Editing a nanobody against a bacterial HEPN domain-containing protein

The target was a bacterial HEPN domain-containing protein, or possibly one domain of it: MRPIDKNLAEWKSSLCGSVDVGGLYSRNAIAHKWKAPFRSLTLREIVAWRTQDLLEQSLLLYDTNHLLGARILLRSAFETVSVLIYINQLTRKVLSGKLDFHEFSEKTSILLLGSRDSSTMHKAINIVTVIEKCDARYPGLKDLYASLSESAHPNYEGTCIGYSVVDRKNYITTFSNRWKALYSKSHIQNIELCTTVFYSEYNEEWPDAFEDLELWITQNDDKLEATK

The starting nanobody, numbered sequentially rather than by an antibody scheme, was: DVQLQESGGGSVQAGGSLTLSCTASGLFVAYLPLGWYRQAPGKERELIATINPGGRAKYKDSVQGRFIITRDNTGDNTKSTVTLQMNRLKPEDTAVYYCNTYSPVYNEETWGQGTRVTVSS

Predicted starting complex, target first:
Amino acid sequence: MRPIDKNLAEWKSSLCGSVDVGGLYSRNAIAHKWKAPFRSLTLREIVAWRTQDLLEQSLLLYDTNHLLGARILLRSAFETVSVLIYINQLTRKVLSGKLDFHEFSEKTSILLLGSRDSSTMHKAINIVTVIEKCDARYPGLKDLYASLSESAHPNYEGTCIGYSVVDRKNYITTFSNRWKALYSKSHIQNIELCTTVFYSEYNEEWPDAFEDLELWITQNDDKLEATK
Amino acid sequence: DVQLQESGGGSVQAGGSLTLSCTASGLFVAYLPLGWYRQAPGKERELIATINPGGRAKYKDSVQGRFIITRDNTGDNTKSTVTLQMNRLKPEDTAVYYCNTYSPVYNEETWGQGTRVTVSS
Repeated sequence: MRPIDKNLAEWKSSLCGSVDVGGLYSRNAIAHKWKAPFRSLTLREIVAWRTQDLLEQSLLLYDTNHLLGARILLRSAFETVSVLIYINQLTRKVLSGKLDFHEFSEKTSILLLGSRDSSTMHKAINIVTVIEKCDARYPGLKDLYASLSESAHPNYEGTCIGYSVVDRKNYITTFSNRWKALYSKSHIQNIELCTTVFYSEYNEEWPDAFEDLELWITQNDDKLEATK
Repeated sequence: DVQLQESGGGSVQAGGSLTLSCTASGLFVAYLPLGWYRQAPGKERELIATINPGGRAKYKDSVQGRFIITRDNTGDNTKSTVTLQMNRLKPEDTAVYYCNTYSPVYNEETWGQGTRVTVSS
């Protein structure tokens, strides 16, 4: 059994089945009058569920030699993890005074509930900007995401490189499925990168940011009530 | 595998300073938090400082303000160097100091071999 097989199975078995608002009130009655912490927790767990699902399927496609599909799903997994990264970035902005709490709360509402007005949906998160802002923390992540995006689009890489070789000397173009040859060596490692980024954001960054936010809300509750 | 190697231990008089270093190597090790632990003679191993990949540090109360942990992740995501600057050392700081991390890739906790610090009165 590969380490990644065990990792994904343990992740699946550990997925949070429910979130209890009453439990949050018991933890901190002042902080949890406000909906943003609950939405943050809910989004964290949704990211955990969606990322595990996508990585498991990406691995299945890899194992059955469907490398293009495996890469497309891996890209989606990184985009999913970017939602959690974004929440952690926004929370730190609130704590530093660079983002108004009520604006933060609105952003968590849009992320969790979506927009029924499709004209605002794709502005909820700028994934490229989120990944660029954390490149110093995760060196190589930006370049990998760009590479996965090139594979996912019907562009030069997604069509010509993936399916043809040109022999300019003999004026012959040969068609074949080249995705396995191009990308099979790195795919498992790239899944492992995604799990490592997720681990850092889910187990390290989010818990610290969440506790700091609870304390901050408690210290600022009167001001927050006056400005709602 | 993740590999951790501590260095910089030695003997100093109380009030002195030492700098410990941990060189970490391994797949995606630059993305992992690193921790410093110490074990005094006859005592259990204790966590004294951690640093996340972004450089945010946490300290045990007994070393807060005296110890400074910093991290260099420049370039390669397979390498990281963490430095523990220990100032105003006390005889109570005498211990073997260990660097530690957990790797999700290998599903295992990794420890260095330790470096000894002796602080004399």

Nothing was measured in a lab, so every structure and outcome here is a computed prediction.

The first candidate combined Y31I in CDR1 with P104L in CDR3. The binder's Y31 lay against the target's Y138, P139, L193, T196 and V197 and hydrogen-bonded to the P139 backbone. Its P104 rested on the target's Y199 and made a backbone hydrogen bond to N7. The modelled interaction got much weaker, and the starting design remained the current lead. No reliable binding arrangement emerged. Isoleucine lacks tyrosine's ring and hydroxyl, and leucine lacks proline's rigidity, so either edit could have been responsible.

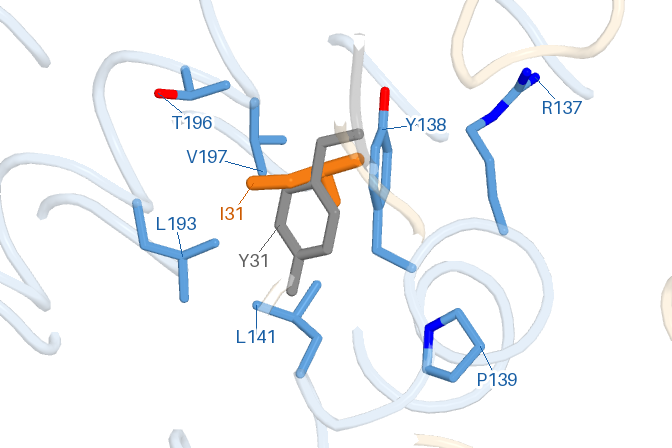
Y31I beside the target's Y138, P139, L193, T196 and V197, with the old side chain gray, the new one orange and target residues blue. The close-ups each come from a single predicted structure, whose polar contacts are dashed; the text follows the consensus of the predictions, so the two can differ.

The second candidate made two CDR1 edits, F28S and P33K. F28 had leaned on the target's Q189, E192 and L193, and P33 on its E204. Together they strengthened the modelled interaction greatly, and this became the current lead. S28 only grazed the target's L193 and T196, while K33 formed a salt bridge with E204. In CDR3, V105 gained the target's T195 and Y106 hydrogen-bonded to E192, though Y102 lost Y199. Lysine suits an acidic neighbour, and removing the bulky phenylalanine may have let the loops settle differently, but the credit belongs to the pair.

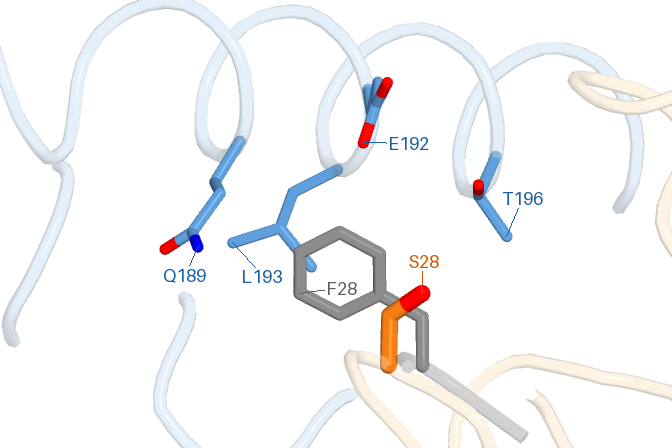
F28S with the target's Q189, E192, L193 and T196.

Next came Y31F with P104G. In the current lead, Y31 hydrogen-bonded to the target backbone at both P139 and L141, and P104 still met N7 and Y199. The pair was predicted to be very harmful and was dropped. F31 kept all the ring's packing partners but, having no hydroxyl, lost both hydrogen bonds. G104 hardly reached Y199, and the binder's V105 took over the bond to N7 while leaving E192. The missing hydroxyl, a more flexible CDR3, or both could explain the loss.

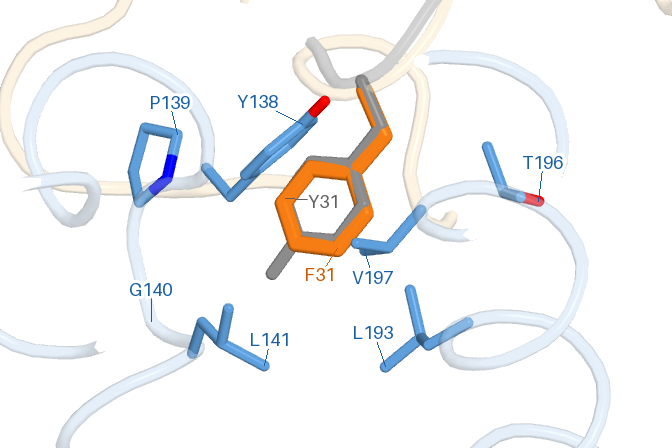
Y31F among the target's Y138, P139, L141, L193, T196 and V197.

The fourth candidate paired S28V with Y31T. S28 lightly brushed the target's L193 and T196, while Y31 sat between those helical residues and the loop around P139. The modelled interaction weakened sharply, so the current lead stayed. The complex was too uncertain for its contacts to be read. Threonine has a hydroxyl, but probably on too short a side chain to reach where tyrosine's did; valine's share of the effect is unknown.

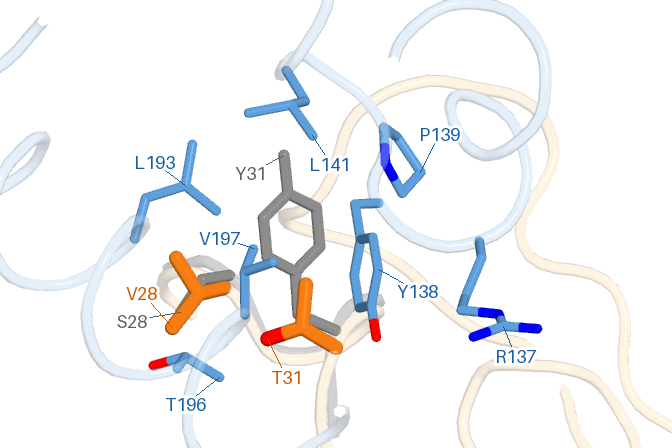
Y31T and S28V near the target's Y138, P139, L193, T196 and V197.

The fifth candidate carried K33G in CDR1 and Y106E in CDR3. K33 had its salt bridge to the target's E204, and Y106 touched the target's P3 and hydrogen-bonded to E192. These edits were predicted to be harmful and were not kept. G33 scarcely met E204, and E106 retained P3 but lost the hydrogen bond. Removing a positive charge and adding a negative one plausibly suited this acidic surface poorly, although the two effects were not separated.

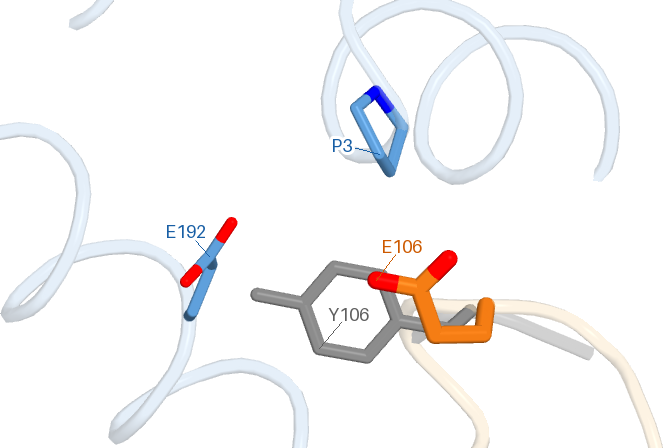
Y106E with the target's P3 and E192.

The sixth candidate joined Y31L to K58N in CDR2. Y31 held its hydrophobic contacts and two bonds to the target backbone, and K58 formed a salt bridge with the target's D208. The result was a far weaker modelled interaction, leaving the current lead in place. The nanobody could not be placed with confidence. Leucine cannot supply tyrosine's hydrogen bonds, and asparagine cannot form a salt bridge, so two attachments may have been lost at once.

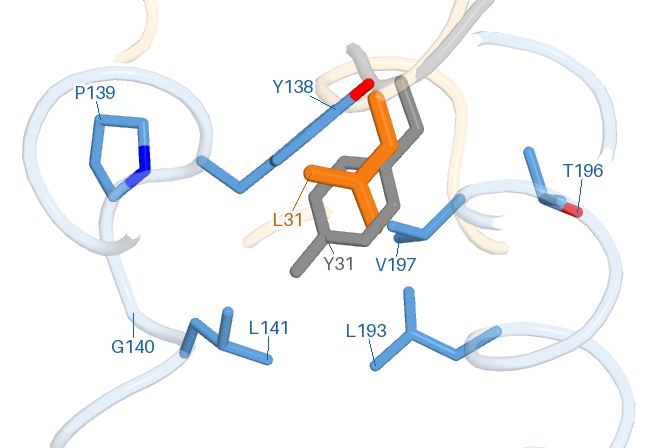
Y31L beside the target's Y138, P139, L141, L193, T196 and V197.

The seventh candidate had a single CDR2 edit, P53D. The proline had nestled against R137 and Y138 in the target's loop. The edit was predicted to be strongly harmful and was discarded. Yet D53 kept both neighbours and added a salt bridge to R137 and a hydrogen bond to the target's S200, while the binder's Y102 regained Y199. These contacts do not explain the outcome. Perhaps proline held CDR2 in shape, or partly burying a charge cost more than the new bonds returned.

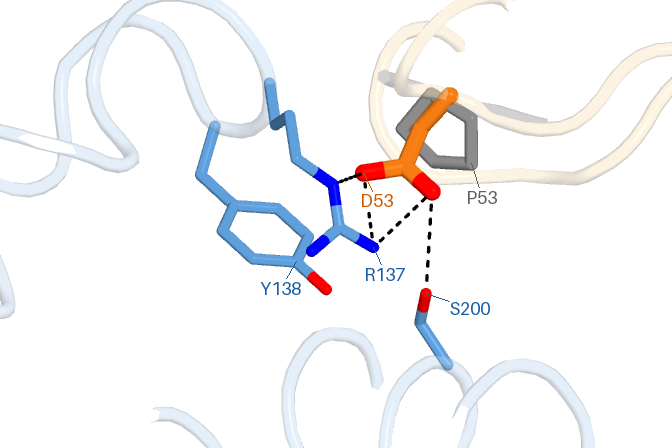
P53D with the target's R137, Y138 and S200.

The eighth candidate combined G54D in CDR2 with V105L in CDR3. G54 just reached the target's R137, and V105 sat against its E192 and T195. The modelled interaction became much weaker, and neither edit went forward. D54 formed a salt bridge with R137 but also lay near the target's negative E205. The binder's R56 came close to the like-charged R137, and its P53 lost Y138. L105 kept E192 but exchanged T195 for N7. Charge repulsion or the larger leucine may have outweighed the new bridge.

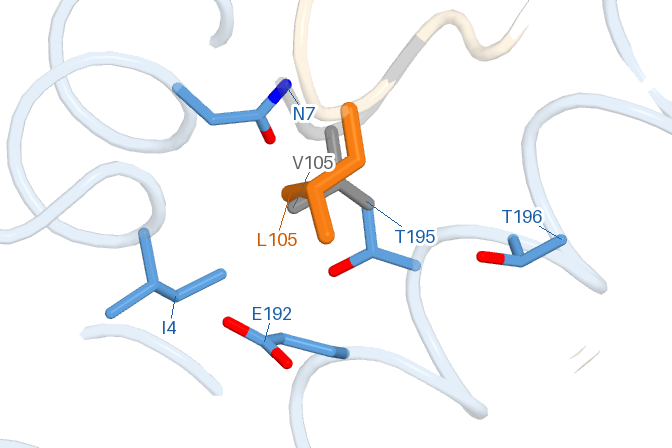
V105L among the target's I4, N7, E192, T195 and T196.

The ninth candidate made only N52L, in CDR2. In the current lead, this asparagine had only glancing contact with the target's R137 and E205. The edit was predicted to be helpful, and the candidate became the current lead. L52 rested against the target's E204 and E205. Glutamate has a nonpolar stem behind its charged tip, and leucine probably covered those stems better than the polar asparagine had.

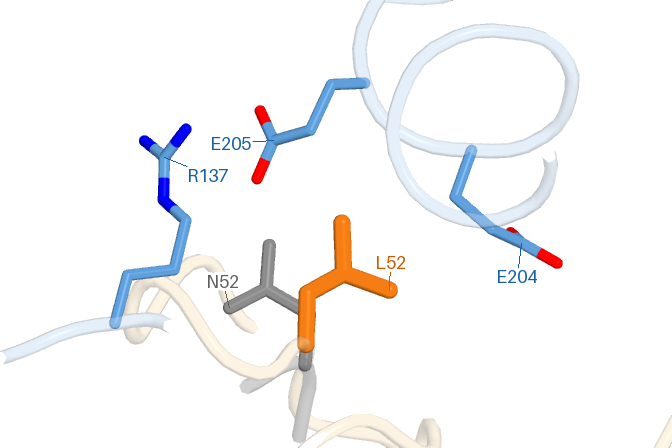
N52L with the target's R137, E204 and E205.

The tenth candidate brought together L32Y in CDR1 and L52H. L32 skimmed the target's T196, and L52 lay along E204 and E205. A large weakening of the modelled interaction followed, and the current lead was retained. Y32 made fuller contact with T196, while H52 touched and hydrogen-bonded to E204 but lost E205. Leucine's reach across both glutamates may have mattered more than a hydrogen bond, or the tyrosine may have crowded CDR1.

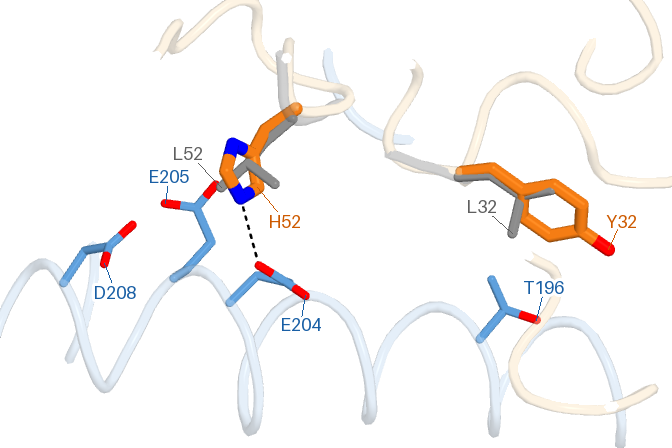
L52H and L32Y with the target's T196, E204, E205 and D208.

The eleventh candidate paired Y31I with V105A. Y31 occupied its usual site, bonded to the target's P139 backbone, and V105 contacted the target's E192 and T195. This combination was predicted to be very harmful and was set aside. Again, no dependable arrangement of the complex was found. Alanine offers less surface than valine, but the same result with Y31I and a different partner edit pointed toward the missing tyrosine.

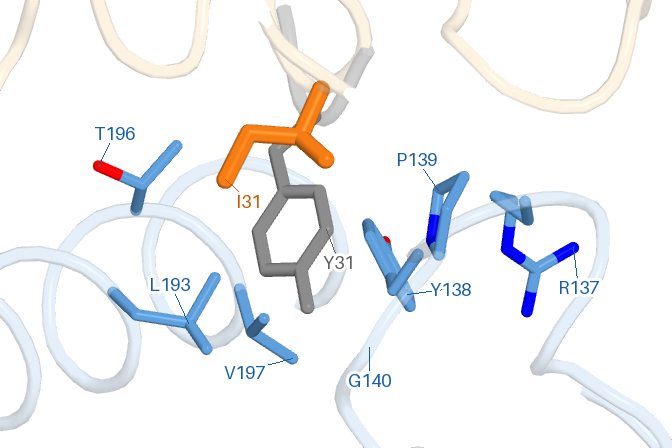
Y31I near the target's Y138, P139, L193, T196 and V197.

The twelfth candidate carried L32R and G54S. Both old residues made only faint contact, L32 with the target's T196 and G54 with its R137. The modelled interaction got stronger, making this the current lead. R32 still only grazed T196, whereas S54 lay against R137 and hydrogen-bonded to the target's E205. The binder's S28, framework N77 and Y102 gained contact with the target's T196, L193 and Y199, respectively, while its Y106 left E192. A small, neutral hydrogen-bond donor seems suited to a spot between opposite charges, but arginine's positive charge may also have helped near the acidic surface.

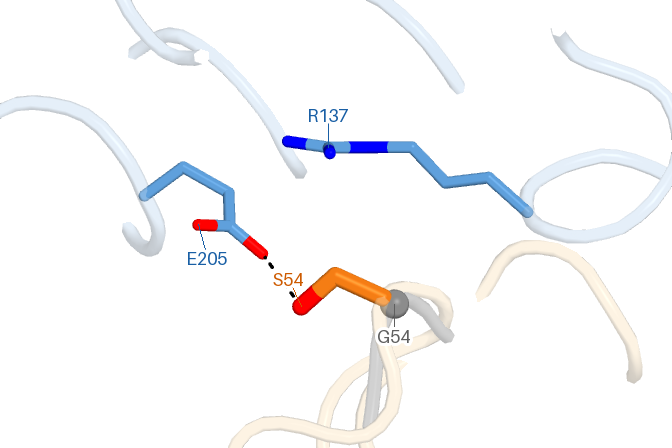
G54S with the target's R137 and E205.

The thirteenth candidate combined Y31N with S54Y. Y31 was bonded to the target backbone at P139 and L141, and S54 touched R137 and bonded to E205. The modelled interaction was far weaker, so both edits were abandoned. The binding geometry was too doubtful to interpret. Asparagine probably could not replace the ring's hydrophobic surface, and tyrosine may have been too large for serine's place.

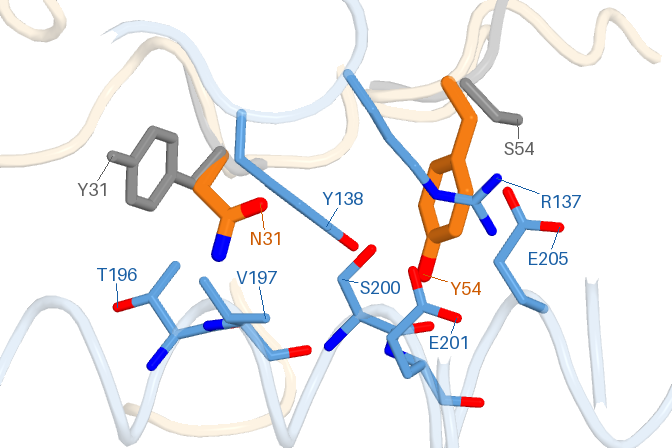
Y31N and S54Y, laid onto the earlier design's pose, near the target's R137, Y138, T196, V197 and E205.

The fourteenth candidate made R32K and P53F. R32 was at the edge of the target's T196, and P53 sat against its R137 and Y138. The prediction was that they did substantial harm, and the current lead stood. K32 met T196 more fully, F53 extended to the target's S200 and E201, and the binder's Y106 regained its bond to E192. However, the binder's A30 lost the target's P139, and Y31 lost both T196 and its bond to L141. The larger ring may have displaced CDR1, though the lysine could have contributed.

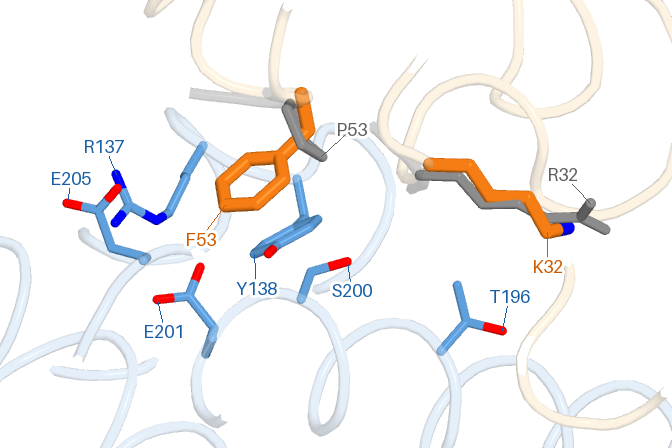
P53F and R32K with the target's R137, Y138, T196, S200 and E201.

The fifteenth candidate made the single CDR2 edit R56Y. The arginine lay against the target's R92, bringing two positive charges together. The edit was predicted to be harmless but brought no clear gain, so it was not adopted. Y56 touched both R92 and D208, and the binder's K58 added packing against D208. Since removing the like-charge pairing changed little, this position probably contributed little either way.

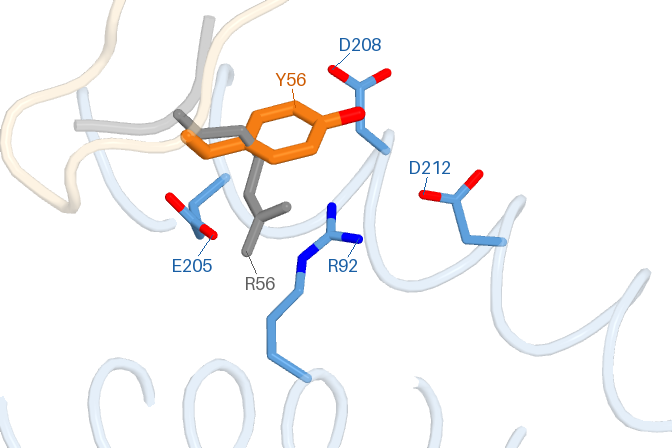
R56Y with the target's R92, E205, D208 and D212.

The best design overall was the twelfth candidate, carrying F28S, L32R, P33K, N52L and G54S. Its modelled interaction was much stronger than the starting design's, and its interface was predicted with confidence. Its sequence was: DVQLQESGGGSVQAGGSLTLSCTASGLSVAYRKLGWYRQAPGKERELIATILPSGRAKYKDSVQGRFIITRDNTGDNTKSTVTLQMNRLKPEDTAVYYCNTYSPVYNEETWGQGTRVTVSS

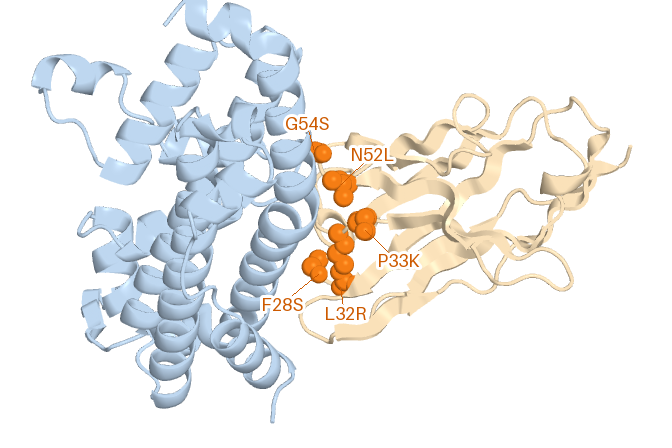
The whole final complex, with the target pale blue, the binder pale orange and side chains that differ from the start as orange spheres.

So what did this target want from a binder? The predictions favored a tyrosine at binder position 31, with its ring against the target's Y138, P139, L193, T196 and V197 and its hydroxyl reaching the backbone at P139 and L141. Every candidate that replaced it fared much worse, although each also carried a second edit.

Along the target's acidic stretch, the predictions favored lysines at binder positions 33 and 58, facing E204 and D208, leucine at 52 across E204 and E205, and serine at 54 between R137 and E205. Of these, only the leucine was tested alone. Serine at 28 and arginine at 32 came with improving pairs, while position 56 accepted arginine or tyrosine.

The predictions also favored keeping the binder's P53 against the target's R137 and Y138, its P104 by N7 and Y199, and its V105 by E192 and T195, though the CDR3 evidence came only from paired edits. They argued against aspartate at 53 and, less directly, against acids at 54 or 106 and large rings at 32, 53 or 54. Extra contacts, even salt bridges, were no guarantee of stronger predicted binding.